Researcher: The target is a winged helix-turn-helix domain-containing protein from the Terrabacteria group.

Target sequence: MLTVGDLTLDPATRAVARGGEPIALRPKEHALLELFMRRPGEVLERAEILDKVWDLHFDGMSNVVDSHVKSLRSKIGKDKIETVWRVGYRLLP

Starting minibinder: GVDALIALAEENKDDEDALKALMKQIESAMEDLKVRIKNGEDPDGTEAEPGEDEDELYARNPNFQRYLDAQDKILDKGAKAKERKRRAAQ

Predicted complex (target, then binder):
Amino acid sequence: MLTVGDLTLDPATRAVARGGEPIALRPKEHALLELFMRRPGEVLERAEILDKVWDLHFDGMSNVVDSHVKSLRSKIGKDKIETVWRVGYRLLP
Amino acid sequence: GVDALIALAEENKDDEDALKALMKQIESAMEDLKVRIKNGEDPDGTEAEPGEDEDELYARNPNFQRYLDAQDKILDKGAKAKERKRRAAQ
Repeated sequence: MLTVGDLTLDPATRAVARGGEPIALRPKEHALLELFMRRPGEVLERAEILDKVWDLHFDGMSNVVDSHVKSLRSKIGKDKIETVWRVGYRLLP
Repeated sequence: GVDALIALAEENKDDEDALKALMKQIESAMEDLKVRIKNGEDPDGTEAEPGEDEDELYARNPNFQRYLDAQDKILDKGAKAKERKRRAAQ
């Protein structure tokens, strides 16, 4: 069970909640959130996110990370993930 | 629209170059959608909530979510095609 702020993620059941309320995530959104929740407060570079969540043979598809972060923000709360200009993203506690 | 791109991905599931081209088409379509939402020209969009900006409205748009599904499916097919080619070369 991972907990960061009011977010919880159970890797065994794949259940995700905010403040106890269940959140439905797409498989890649779940993987992305888990990556963030295992390294809270850390700036994750877009290239590392691509490597950890997606197969890099499409590495010219950089909008994939940005689009999935945008979708994830709309589901977990816009203030949960901070853009670190020209570097990547981080999950805020 | 997006259903046609998904169908082409299945038809071309073993063609890595075709899958890359489809990913670029999806990226272009997503940019077009973003522009349409900014201009208030998306009939499938929902009304903005109080305090919601263009990016938030775009993010929960049903077509945007379908494009993300398409991207994930195409990337999965590309990974499987690459694995098949790797095994065949052994």

Modeller: All the structures and binding outcomes here are computed from models of the complex, not measured.

Researcher: Is L68->E, in the binder's fourth helix, a favourable edit?

Modeller: No, it is predicted to be highly unfavourable. Binder L68 rests against target S67 and H68 and has a backbone hydrogen bond with target R26. With glutamate, no reliable complex emerges, possibly because burying a charge there is costly. The starting sequence remains the working design.

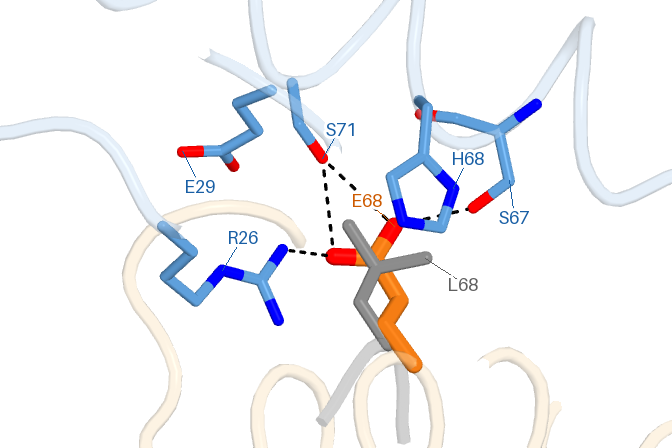
L68->E, with the old side chain in gray, the new one in orange, and target R26, E29, S67, H68 and S71 in blue. In every panel, a dashed line is a polar contact in that particular model; the text follows the consensus of the predictions, so the two can differ.

Researcher: How does L68->Q/L75->V alter the interaction?

Modeller: The predicted interaction is greatly diminished, with no convincing bound arrangement. Besides putting a polar group at binder position 68, this mutant shortens L75, which lies further along helix 4 against target W54, F58 and V64. Either edit could spoil the packing, and both leucines stay.

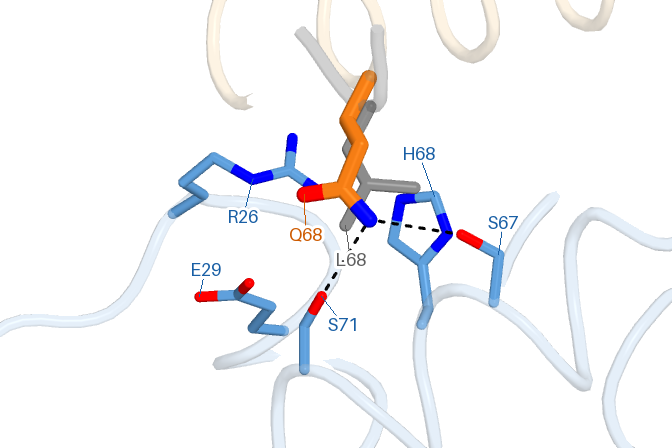
L68->Q beside target R26, S67 and H68.

Researcher: Is the F64->M mutant a stronger binder?

Modeller: No, it is expected to bind about as well, so F64 stays. In helix 4, its ring meets target S67, K70 and S71, whereas methionine finds no lasting partner. Binder Y58 and A59 also lose their packing against target K70. New contacts may compensate, including binder D55 packing against that lysine and binder A59 against target S71.

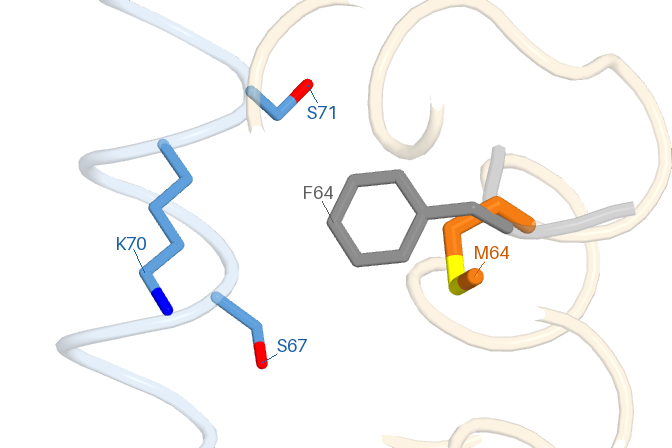
F64->M with target S67, K70 and S71.

Researcher: What happens to binding with K82->N?

Modeller: Predicted binding stays put, and the edit is left out. Late in helix 4, the lysine only grazes target H57, and asparagine only grazes target F58. Binder E16 picks up a contact with F58, to no evident benefit.

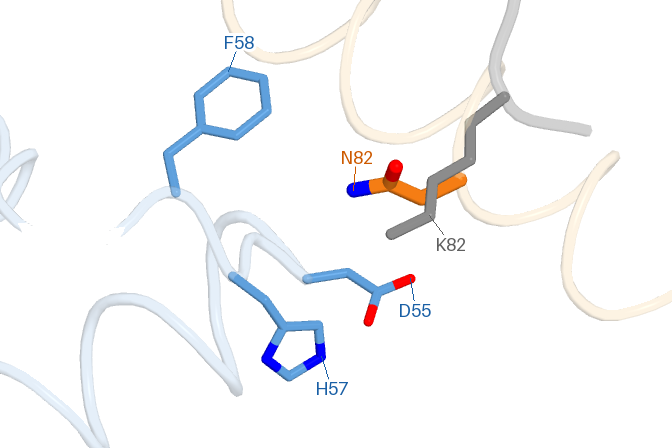
K82->N near target D55, H57 and F58.

Researcher: Suppose the binder carries L68->A. What happens then?

Modeller: Binding is expected to weaken sharply, so leucine stays. The model cannot place this mutant on the target with confidence. Alanine adds no charge and simply removes most of the side chain, which suggests that leucine's bulk against target S67 and H68 matters in itself.

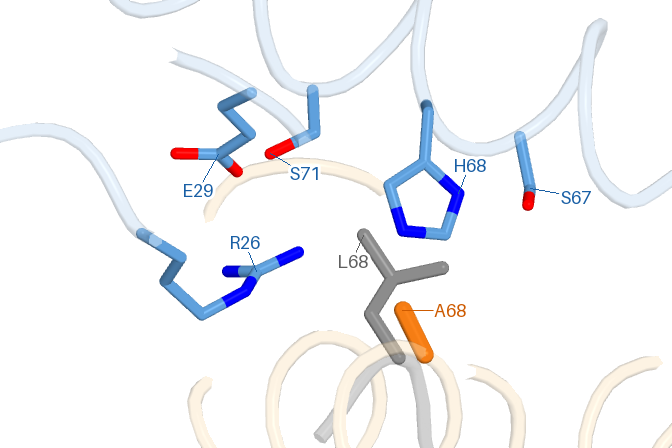
L68->A beside target R26, S67 and H68.

Researcher: Is G78->D favourable for binding?

Modeller: It is neutral in the prediction and is not kept. Binder G78, in helix 4, has no persistent contact, while aspartate reaches target F58. A carboxylate probably gains little from lying against a nonpolar ring.

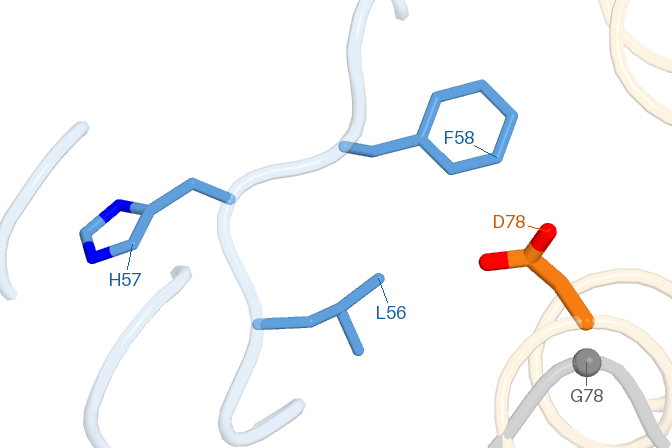
G78->D with target L56, H57 and F58.

Researcher: How does L19->D/I74->P affect the interaction?

Modeller: The modelled interaction is diminished, and both edits are dropped. Neither position, in helices 2 and 4 respectively, holds the target before or after. Yet binder D72 loses its salt bridge to target R26 and binder L75 leaves target F58, although binder Q65 gains contacts with R26. Proline may distort the helix, or aspartate may unsettle the binder's own packing; this pair cannot separate the two.

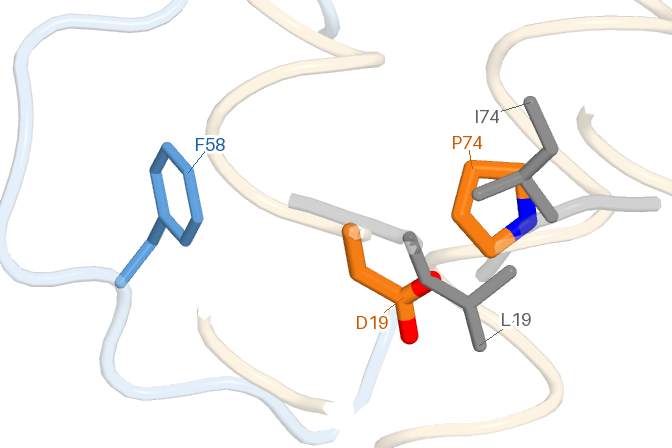
L19->D/I74->P with target F58.

Researcher: Does the M23->F mutant bind more strongly?

Modeller: No, its predicted binding is much the same, so methionine stays. From helix 2, M23 leans on target F58, whereas phenylalanine merely brushes target V64. Binder Q71 also loses its hydrogen bond to target N63. The larger side chain apparently buys no useful packing.

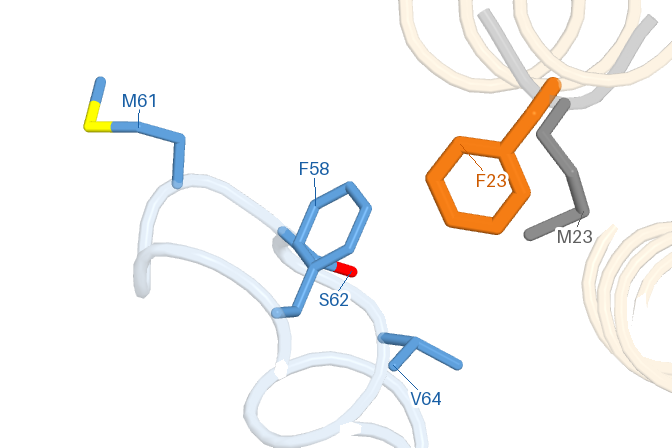
M23->F among target F58, M61, S62 and V64.

Researcher: What does Y58->D do to binding?

Modeller: Predicted binding increases, and this mutant becomes the working design. The tyrosine in binder helix 3 lies against target K70, and aspartate turns that contact into a salt bridge. Binder D55 already pairs with this lysine, so an acidic patch seems to suit it. Elsewhere, hydrogen bonds appear from binder Q65 to target R26 and from binder Q71 to target S67, while binder F64 loses touch with target S71.

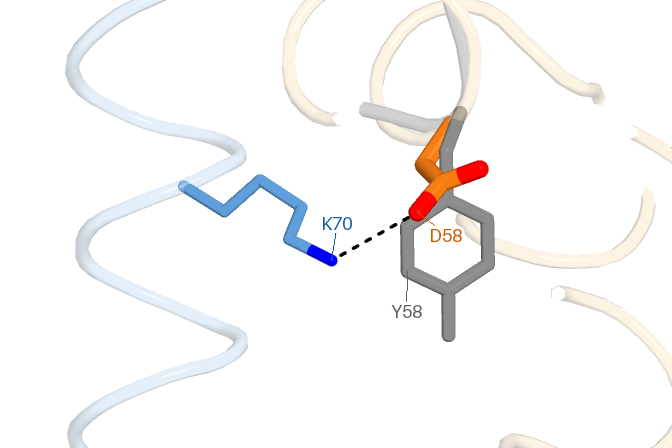
Y58->D with target K70.

Researcher: Suppose L68->R/A79->I is added. How does binding respond?

Modeller: It is expected to weaken severely, with no dependable bound structure, so neither edit is kept. Binder A79, in helix 4, has no stable contact to lose. Arginine replaces the leucine against target S67 and H68 and brings positive charge near target R26. The earlier mutants make it the likelier cause, though isoleucine may contribute.

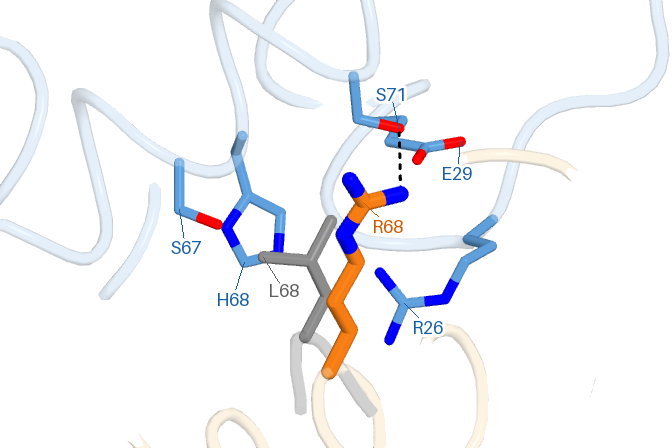
L68->R beside target R26, E29, S67 and H68.

Researcher: Is M23->L/A81->L a favourable change?

Modeller: Yes, the prediction is favourable, and both edits join Y58->D in the working design. Binder M23, which sits against target M61 in the Y58->D model, gives way to a leucine against target F58, a reasonable hydrophobic match. Binder L75 loses its contact with M61. Position 81, in binder helix 4, has no regular target partner either way, so any effect there is probably indirect. Neither edit can take the credit alone.

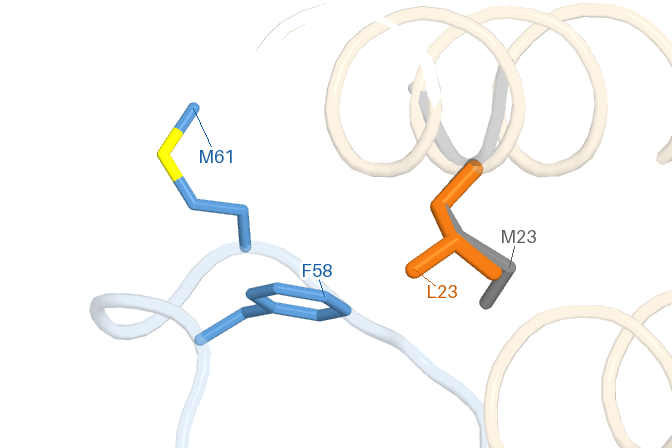
M23->L with target F58 and M61.

Researcher: How does E41->T alter the interaction?

Modeller: It leaves the computed interaction essentially unaltered and is not adopted. This position lies in a binder loop away from the target, where neither glutamate nor threonine engages it.

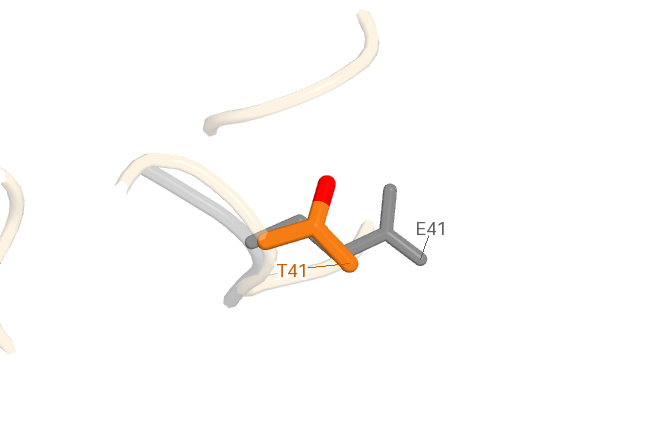
E41->T, with no target residue close enough to be drawn.

Researcher: Is K24->L/L68->F a stronger binder?

Modeller: No, it is predicted to be far weaker, with no trustworthy placement on the target, and is discarded. It replaces both binder K24, which touches target M61 from helix 2, and the leucine against target S67 and H68. Phenylalanine is hydrophobic too, so shape may matter at position 68, but the accompanying edit leaves that uncertain.

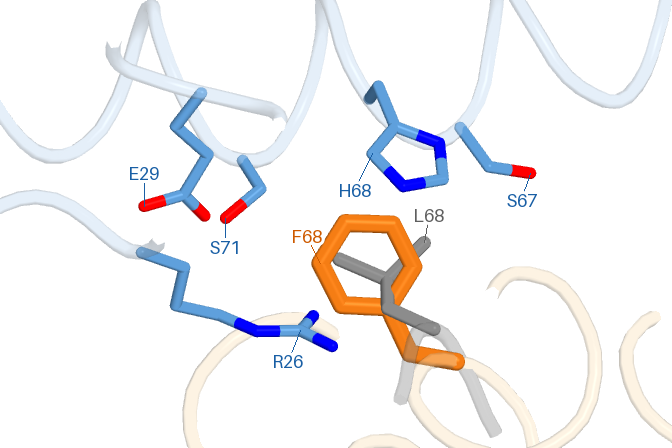
L68->F beside target R26, S67 and H68.

Researcher: What happens to binding with D72->E?

Modeller: Predicted binding decreases, so aspartate stays. In the working design, D72 on helix 4 nestles against target K28 and H68 and hydrogen-bonds to target W54 and H68. Glutamate gains a salt bridge to target R26 and keeps the K28 contact and the H68 hydrogen bond, but gives up the W54 bond and the packing against H68. The charge is unchanged, so the shorter side chain seems to fit this site better.

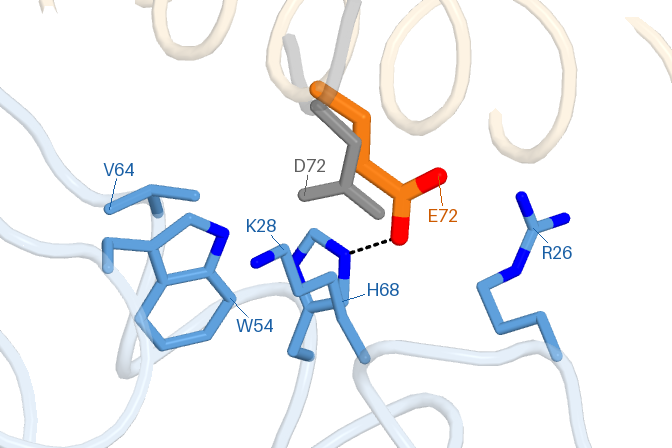
D72->E among target R26, K28, W54 and H68.

Researcher: Suppose L75->E/K82->A is introduced. What follows?

Modeller: Binding is expected to weaken, and the working design is unchanged. Binder L75 covers target W54, F58 and V64. Glutamate still meets W54 and reaches target L56, hydrogen-bonding to its backbone, but abandons F58 and V64. Alanine removes the contact that binder K82 now has with L56, and binder D72 loses its packing against target H68. Charge on a hydrophobic patch is a plausible cost, though either edit could be responsible.

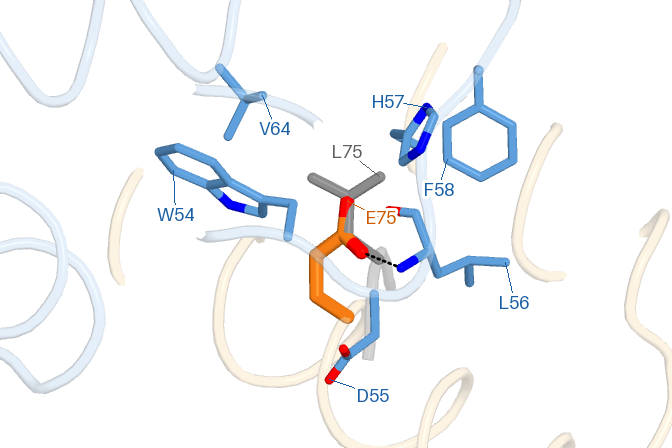
L75->E with target W54, L56, F58 and V64.

Researcher: Is K82->E favourable?

Modeller: Yes, it is predicted to be favourable, and it enters the working design. Where lysine meets only target L56, glutamate lies along target L56, H57 and F58 and hydrogen-bonds to both the backbone and the side chain of H57. A carboxylate can accept hydrogen bonds that lysine cannot, which may explain its fit to this loop.

Along the same helix, salt bridges form from binder D72 to target R26 and from binder D76 to target K28. The gains apparently outweigh the losses, which include binder Q71's hydrogen bond to target N63 and binder L75's contact with target F58.

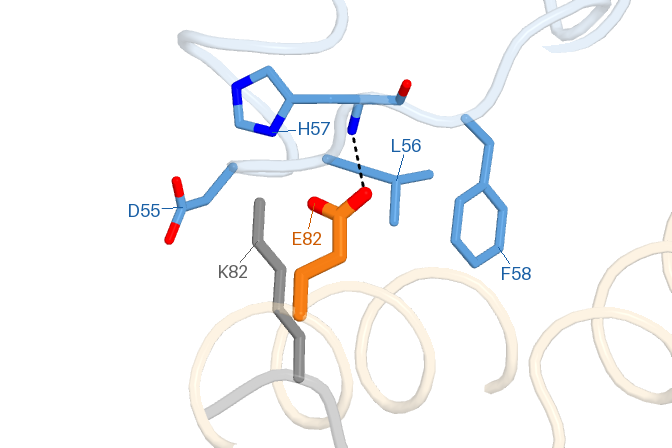
K82->E with target D55, L56, H57 and F58.

Researcher: How does E82->L change the interaction?

Modeller: The predicted interaction is greatly diminished, so glutamate stays. Leucine's side chain cannot hydrogen-bond to target H57, and it only skims target L56. Despite its hydrophobic residues, this loop seems to reward a polar partner. Asparagine's earlier neutral result, on the starting design, suggests that reach or charge matters too.

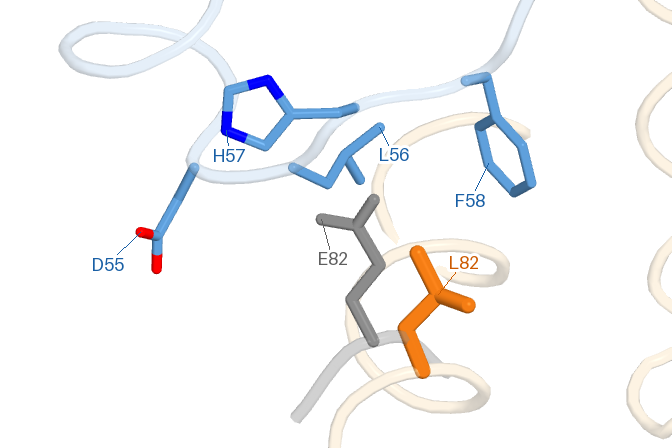
E82->L with target D55, L56, H57 and F58.

Researcher: Is the Q25->R mutant a stronger binder?

Modeller: No, it is modelled to bind about as well and is not kept. Neither glutamine nor arginine makes a sustained target contact from this position in helix 2.

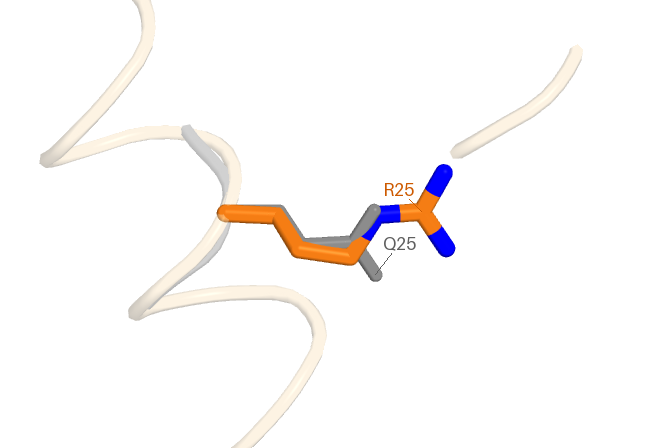
Q25->R, with no target residue near enough to be drawn.

Researcher: Which design comes out best overall?

Modeller: The one carrying M23->L/Y58->D/A81->L/K82->E. It is predicted to bind far better than the starting design, and its interface is modelled with confidence.

Final sequence: GVDALIALAEENKDDEDALKALLKQIESAMEDLKVRIKNGEDPDGTEAEPGEDEDELDARNPNFQRYLDAQDKILDKGAKLEERKRRAAQ

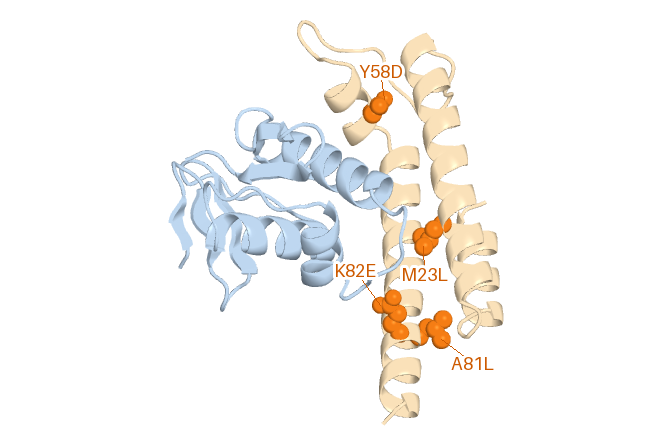
The whole final complex, with the target in pale blue, the binder in pale orange, and side chains that differ from the start as orange spheres.

Researcher: What does this target want from a binder?

Modeller: The predictions favour an interface carried by binder helix 4. They prefer leucine at 68 against target S67 and H68, and a short acid at 72 among target R26, K28, W54 and H68. Further along, they favour glutamate at 82 to hydrogen-bond with target H57 and, less certainly, leucine at 75 against target W54, L56 and V64.

Around that core, they favour acids facing the target's basic residues: binder D55 and D58 with target K70, binder D69 with target R26, binder D76 with target K28, and binder D53 and E56 with target K78. Of these, only D58 is supported by an edit of its own. Binder L23 covers target F58 and M61, though its benefit cannot be separated from that of binder L81.

The predictions argue most strongly against replacing binder L68 or exchanging E82 for leucine, and also against lengthening D72. With the doubt that paired edits leave, they discourage an acid at binder position 19 or 75 and a proline within helix 4.